User: A histidine sits amid charged and hydrophobic residues on a helical face of tubulin-specific chaperone A from Sclerotiniaceae. What does that face want from a nanobody?

Target: MIVISRPSRHFLAKKVDELIRDFELLRPHKRVSSAEYRQAKKNLDGMMERLHAQINEDRETVERLRLRLPELEAAKIRAAENGDHESWNEIDREHQAISIRADRIAAEIHSMGRDIEKISILVIENDIM

Starting nanobody: QVQLVESGGGLVQAGGSLRLSCAASGFTSSFYIMWWYRQAPGKEREWVAAILWDLGFTWYADSVKGRFTISRDNAKNTVYLQMNSLKPEDTAVYYCNVKPFSGSVSGANYWGQGTQVTVSA

Backbone model:
């Protein structure tokens, strides 16, 4: 069985780190042209929009996954009533797998929210100062 | 047009509490960050707390963590700042600010008029 990973979230986190690093490298140089500074800030603003879009997509995925859990719970109850232990175990494994995947994606949403926080603070502190 | 109206400021003794409100109107985008800032006399303006409007994520400056709580009421389009364990160092004019992510209001910063908080010893 082939396991397909979602490299887009890993790739996105790496890109966030790159853009933050690029922006921070410009901060110590007070003589950097305003065009370079504006472009780096624009890139950070664009990344915040991309993170927000990814969060919204992932929220829909979590909702869809979690909507399956009550159906699986009902099926487990029916298997238990019939004494069908093999079906009960199979359904329970699927229930656990869906729950774990939903929880993992929810944790990734939280991580992207922290990235938005970090970028927002950087941009705001440089606009004020 | 976005309009922000702060309220809830006043005079309070150290150790007391206040709740500030920022009523927002004119939003045309679902993706905004709302900040609370403050500015004491003779000091630069500093951010205090923020909330990501549609997701409810919050974050705080170190100087207020554990004492201040930002929250929202979507039905009233209002953001709150609950300020507990107030210190004289918290004396400032408090502002709310909205900065949209999208380019539809790019470069626009929307500020309220501010509300005075004075904490006496």
């Amino acid at each position: 069985m082939i396991v397909i990973s979602r490299p887009s979230r890993h790739f996105l986190a790496k890109k966030v780190d790159e853009l933050i690093r690029d922006f921070e490298l410009l901060r110590p140089h007070k003589r950097v042209s305003s065009a370079e500074y504006r472009q780096a800030k624009k890139n950070l603003d664009g990344m915040m929009e991309r993170l927000h879009a990814q969060i919204n997509e992932d929220r829909e995925t979590v909702e869809r996954l979690r909507l399956r859990l009550p159906e699986l719970e009902a099926a487990k109850i029916r298997a238990a009533e019939n004494g069908d232990h093999e079906s009960w175990n199979e359904i329970d494994r699927e229930h656990q797998a869906i729950s774990i995947r939903a929880d993992r994606i929810a944790a990734e949403i939280h991580s992207m929210g922290r990235d938005i926080e970090k970028i927002s603070i950087l941009v705001i502190e440089n606009d004020i100062m | 047009q976005v309009q922000l109206v702060e309220s809830g400021g006043g005079l309070v003794q150290a150790g007391g509490s206040l709740r500030l409100s920022c009523a927002a109107s004119g939003f045309t985008s679902s993706f905004y960050i709302m900040w609370w800032y403050r500015q004491a006399p003779g000091k630069e303006r500093e951010w205090v707390a923020a909330i990501l409007w549609d997701l409810g994520f919050t974050w705080y400056a170190d100087s207020v963590k554990g004492r201040f709580t930002i929250s929202r009421d979507n039905a009233k389009n209002t953001v709150y700042l609950q300020m507990n364990s107030l210190k004289p160092e918290d004396t400032a004019v408090y502002y709310c600010n909205v900065k949209p992510f999208s380019g539809s209001v790019s470069g626009a910063n929307y500020w309220g008029q501010g509300t005075q908080v004075t904490v006496s010893a």

Advisor: Structures and binding effects here are computed predictions, not measurements. Numbering is sequential along each chain, and residues are the binder's unless marked as the target's. Initially, F31 and D54 meet that histidine, target H52, while W35, Y37 and W47 cover target I121, I124 and I128. Each mutant faces the incumbent, the best design so far.

User: With I to V at position 33, D to N at 54 and L to F at 55, would binding suffer?

Advisor: Yes, predicted binding suffers greatly. D54 hydrogen-bonds to target H52 and L55 rests against target I55 and R59, but the mutant has no reliable placement for comparison.

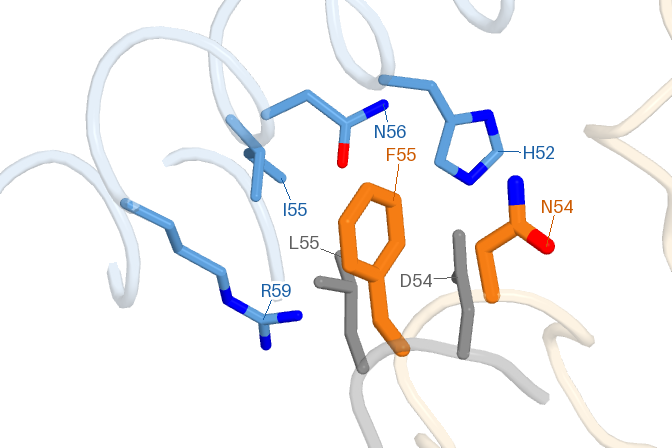
L to F at 55 and D to N at 54 near target H52 and R59, with old side chains gray, new ones orange and target residues blue. Here and below, any dashes link polar atoms that lie close in one sampled model; some don't hold up in repeat predictions, and the text doesn't count them.

User: How do F to L at position 31, L to M at 52 and L to I at 55 alter the interaction?

Advisor: The predicted interaction is enhanced, making this the incumbent. Positions 31 and 52 still touch target H52 and I116, respectively. Position 55 trades target R59 for H52, perhaps enclosing the histidine better.

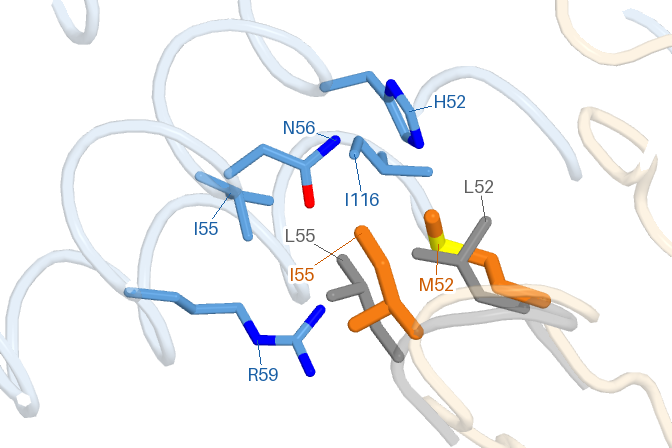
L to I at 55 and L to M at 52, near target H52, I55 and I116.

User: Do W to I at position 35, F to H at 101 and S to I at 102 tighten or loosen the complex?

Advisor: They loosen the modelled complex, and the binder shifts. Position 35 keeps target I124 but loses S120, while I102 only grazes the surface. The more polar H101 loses phenylalanine's packing against target M48, E49 and H52.

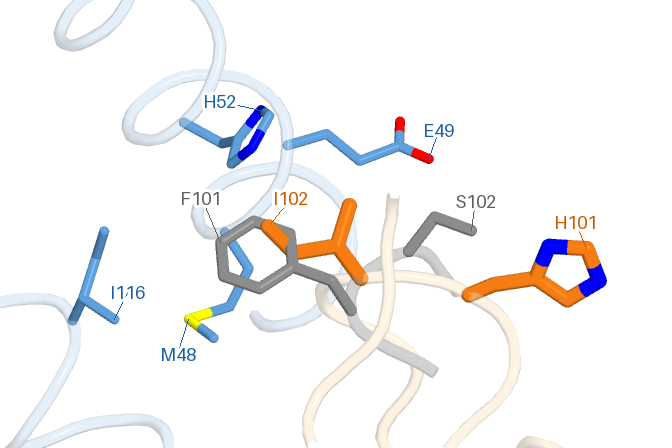
S to I at 102 and F to H at 101, near target M48, E49 and H52.

User: Would binding suffer with I to P at position 33 and F to K at 57?

Advisor: Yes, severely, in the prediction. The binder sits differently, with P33 against target I124. Charged K57 abandons phenylalanine's nonpolar patch, target I55, I109 and G113.

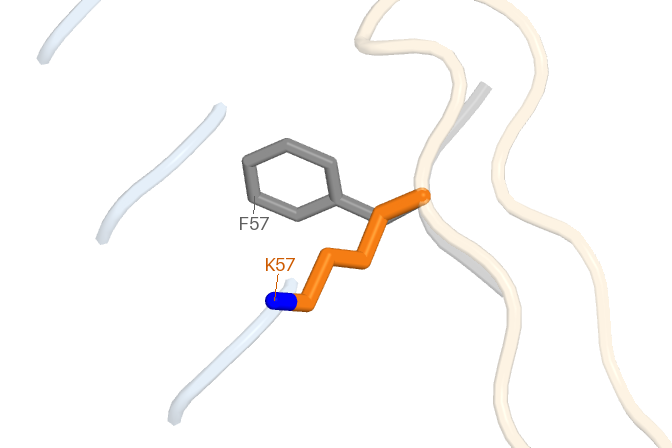
F to K at 57, with the old binder laid onto the new pose.

User: What do W to Y at position 59 and S to T at 102 do to the interaction?

Advisor: The computed interaction is greatly diminished, with no dependable pose. W59 spans target E117 and I121, which a smaller ring may struggle to do.

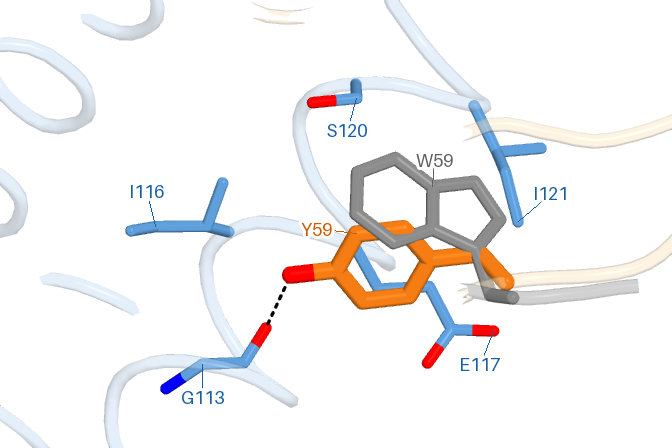
W to Y at 59, near target E117 and I121.

User: Do L to N at position 31 and K to Y at 99 tighten or loosen the complex?

Advisor: They tighten the modelled complex, and both carry forward. N31 replaces packing on target H52 with a hydrogen bond. Where K99 touches target I124, Y99 reaches target K41, D45 and V123, hydrogen-bonding to the aspartate. A ring with a polar tip plausibly suits this mixed surface.

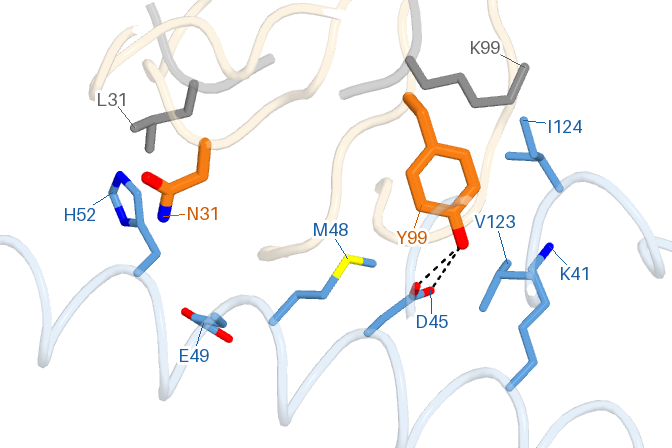
K to Y at 99 and L to N at 31, near target D45, H52 and V123.

User: Would I to T at position 55, S to L at 102 and G to F at 107 hurt binding?

Advisor: Yes, predicted binding falls sharply, leaving no trustworthy pose. Threonine offers less nonpolar surface to target H52, I55 and R59, and the bulkier loop residues might crowd target E49 and K41.

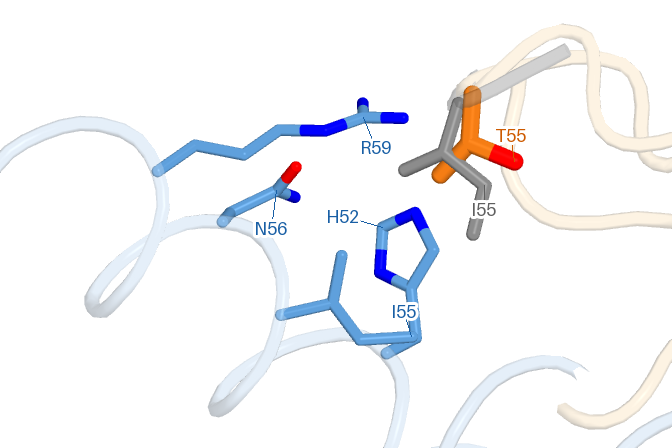
I to T at 55, near target H52, I55 and R59.

User: How do F to W at position 57 and W to Q at 59 affect the interaction?

Advisor: The predicted interaction is much diminished. The old rings cover target I55, I109, G113, E117 and I121; the new side chains cannot be placed reliably.

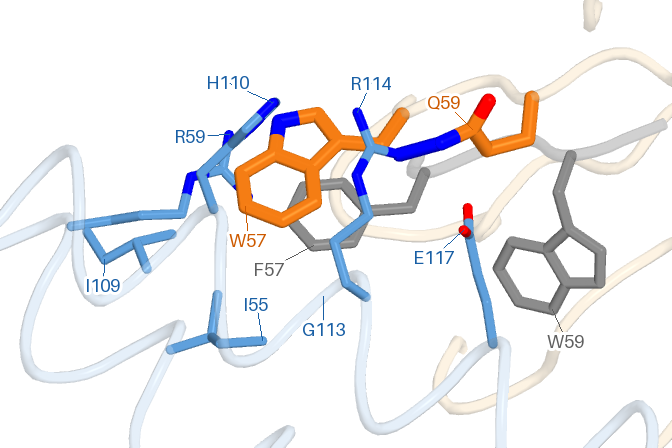
F to W at 57 and W to Q at 59, near target I109, G113 and E117.

User: Is the complex tighter or looser with D to K at position 54 and W to Y at 59?

Advisor: Looser, as modelled. K54 still touches target H52 but loses the hydrogen bonds to it and target N56. Y59 gains a bond to the backbone of target G113 while giving up target I121.

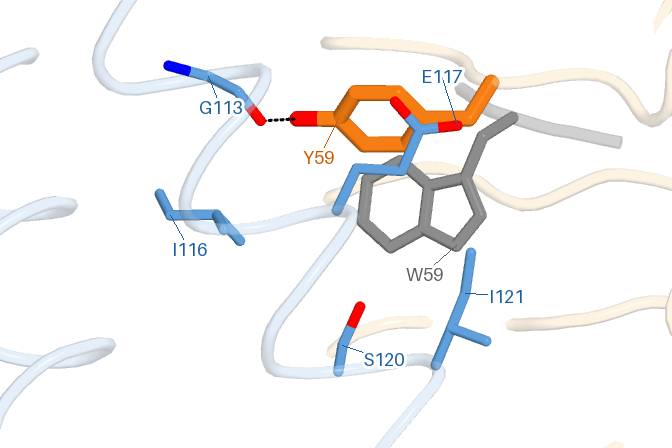
W to Y at 59, near target G113, E117 and I121.

User: Would binding suffer from D to S at position 54 and Y to G at 99?

Advisor: Yes, the predicted loss is large, and no convincing pose emerges. Glycine removes the side chain bonded to target D45, and serine may be too short to bridge target H52 and N56.

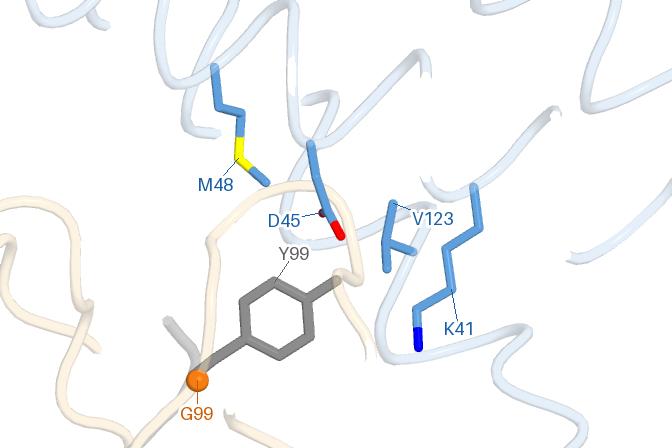
Y to G at 99, laid onto the incumbent's pose near target D45 and V123.

User: How do D to S at position 54, W to F at 59 and Y to W at 99 alter the interaction?

Advisor: The computed interaction is greatly diminished. S54 bonds to target H52 but not N56, and F59 trades target I121 for I116. W99 still bonds to target D45, so the contacts only partly explain such a drop.

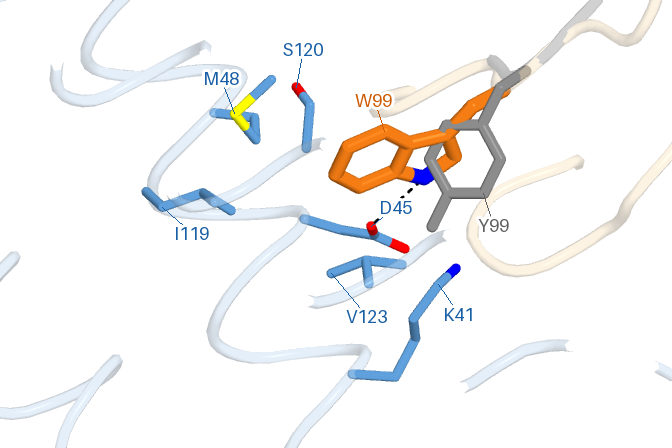
Y to W at 99, near target D45, M48 and V123.

User: Do F to M at position 57 and G to T at 107 tighten or loosen the complex?

Advisor: They tighten the modelled complex, giving a new incumbent. T107 keeps the backbone bond to target K41, and its hydroxyl adds bonds to target K41 and D45. That may outweigh the reduced packing at 57, which retains only target G113, though neither change is tested alone.

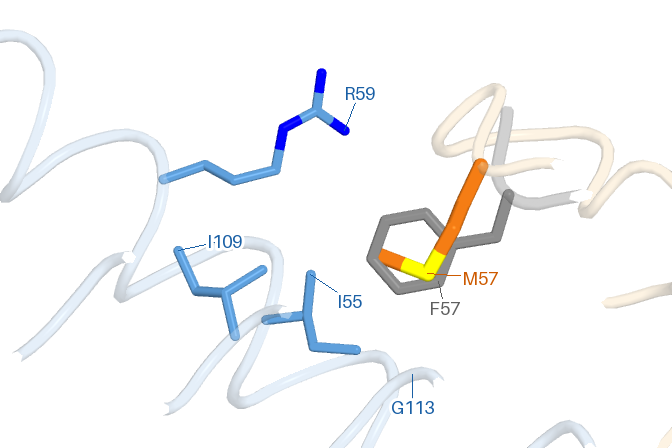
F to M at 57, near target I55, I109 and G113.

User: Would D to Y at position 54 and S to I at 102 hurt binding?

Advisor: Yes, predicted binding suffers badly. Y54 bonds to target R59 instead of H52 and N56, apparently a poor exchange, while I102 merely brushes target E49.

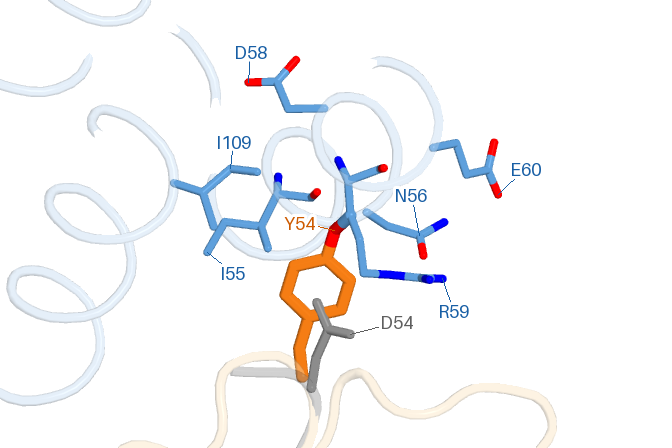
D to Y at 54 near target N56 and R59, with the old binder laid onto the new pose.

User: What happens to the interaction with D to F at position 54 and S to I at 104?

Advisor: It is sharply diminished in the prediction. Phenylalanine's ring cannot replace the hydrogen bonds to target H52 and N56, and position 104 loses its backbone bond to target K42.

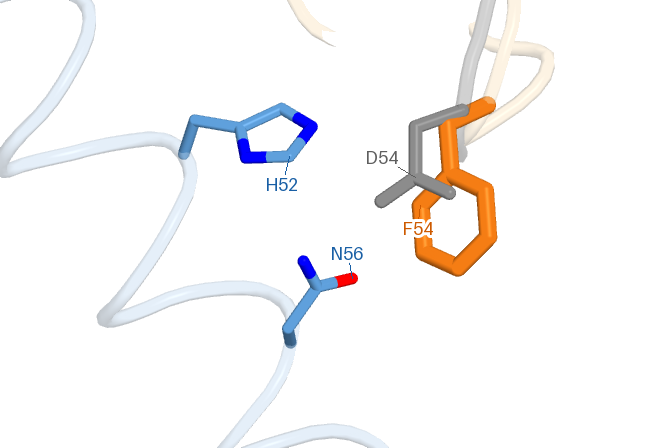
D to F at 54, near target H52 and N56.

User: Do Y to V at position 99 and N to L at 109 tighten or loosen the complex?

Advisor: They loosen the modelled complex greatly, leaving its pose uncertain. N109 makes little contact, whereas Y99 stretches from target D45 to I124, a reach valine probably cannot match.

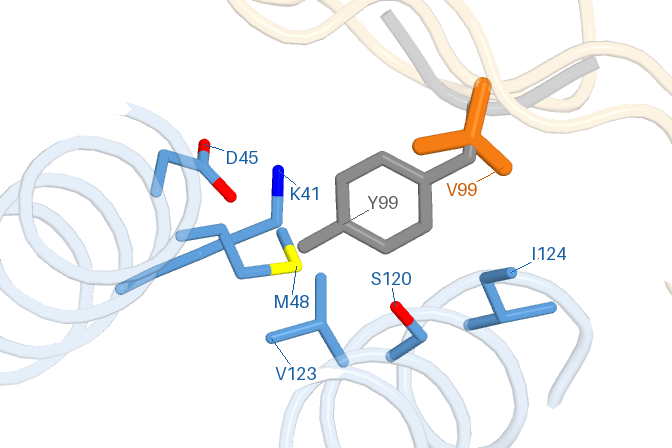
Y to V at 99, near target D45, M48 and I124.

User: Would binding suffer with W to F at position 35, D to G at 54 and S to T at 104?

Advisor: Yes, heavily, by prediction. Glycine lacks the side chain that bonds to target H52 and N56, but without a credible pose the cause stays open.

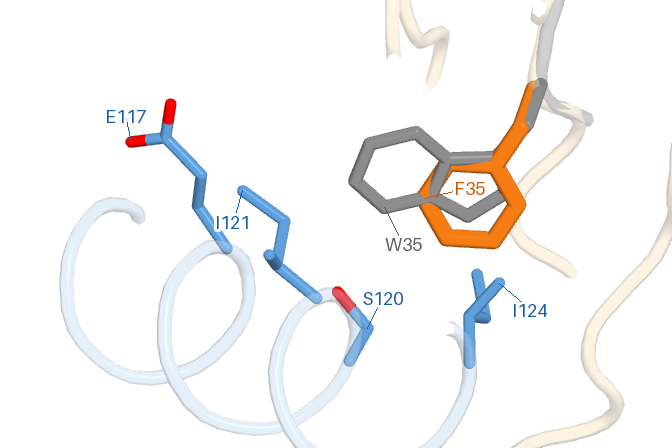
W to F at 35, laid onto the incumbent's pose near target S120, I121 and I124.

User: How do M to A at position 57 and F to H at 101 alter the interaction?

Advisor: The predicted interaction is greatly diminished, with no settled pose. Both changes remove nonpolar surface, which may weaken packing at target G113 and around target M48.

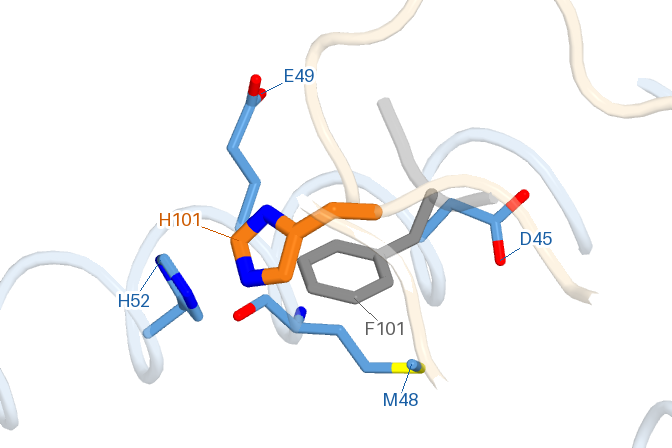
F to H at 101, laid onto the incumbent's pose near target M48, E49 and H52.

User: Is the complex tighter or looser with W to F at position 35, W to N at 59 and S to T at 102?

Advisor: The modelled complex is looser. F35 keeps tryptophan's partners, N59 hydrogen-bonds to target E117 but leaves G113, and T102 stays peripheral. Lost packing elsewhere, including Y37 against target I128, may contribute, but the contacts give no clear explanation.

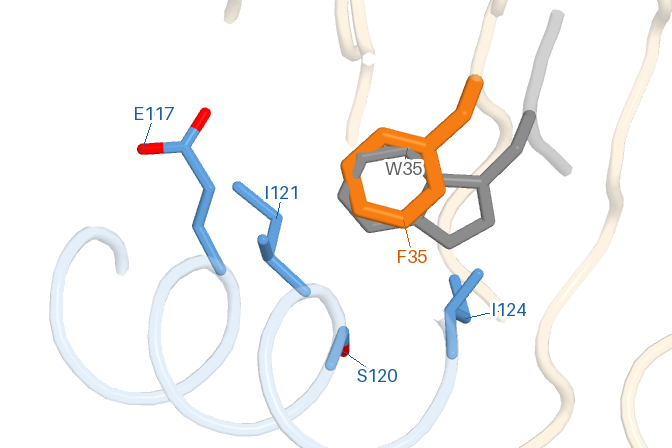
W to F at 35, near target S120, I121 and I124.

User: Which design comes out best, and what does this target want?

Advisor: The incumbent carrying N31, M52, I55, M57, Y99 and T107 is predicted to bind far better than the start: QVQLVESGGGLVQAGGSLRLSCAASGFTSSNYIMWWYRQAPGKEREWVAAIMWDIGMTWYADSVKGRFTISRDNAKNTVYLQMNSLKPEDTAVYYCNVYPFSGSVSTANYWGQGTQVTVSA

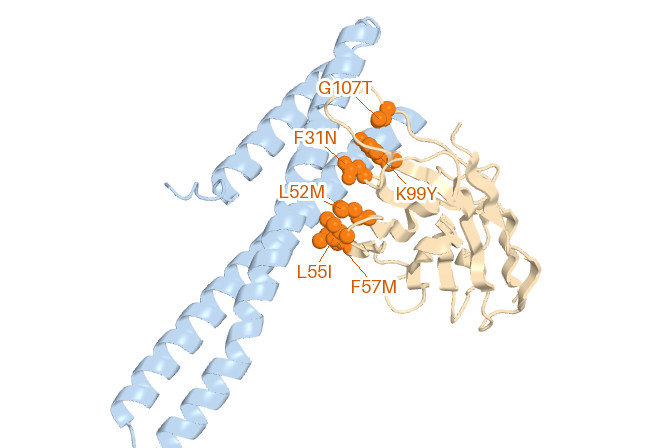
The final complex, with the target pale blue, the binder pale orange and changed side chains as orange spheres.

The predictions favor aspartate at 54 bridging target H52 and N56, with hydrophobic M52, I55 and F101 around the histidine. They favor tyrosine at 99, packing between helices while bonding to target D45, and threonine at 107, bonding to target K41 and D45. Aromatic W35, Y37 and W47 cover the target's I121, I124 and I128, with W59 over target G113 and E117.

Because the changes come in groups, each preference is an inference. Still, the predictions argue against replacing D54 or Y99, shrinking W35 or W59, putting histidine at 101, or enlarging S102.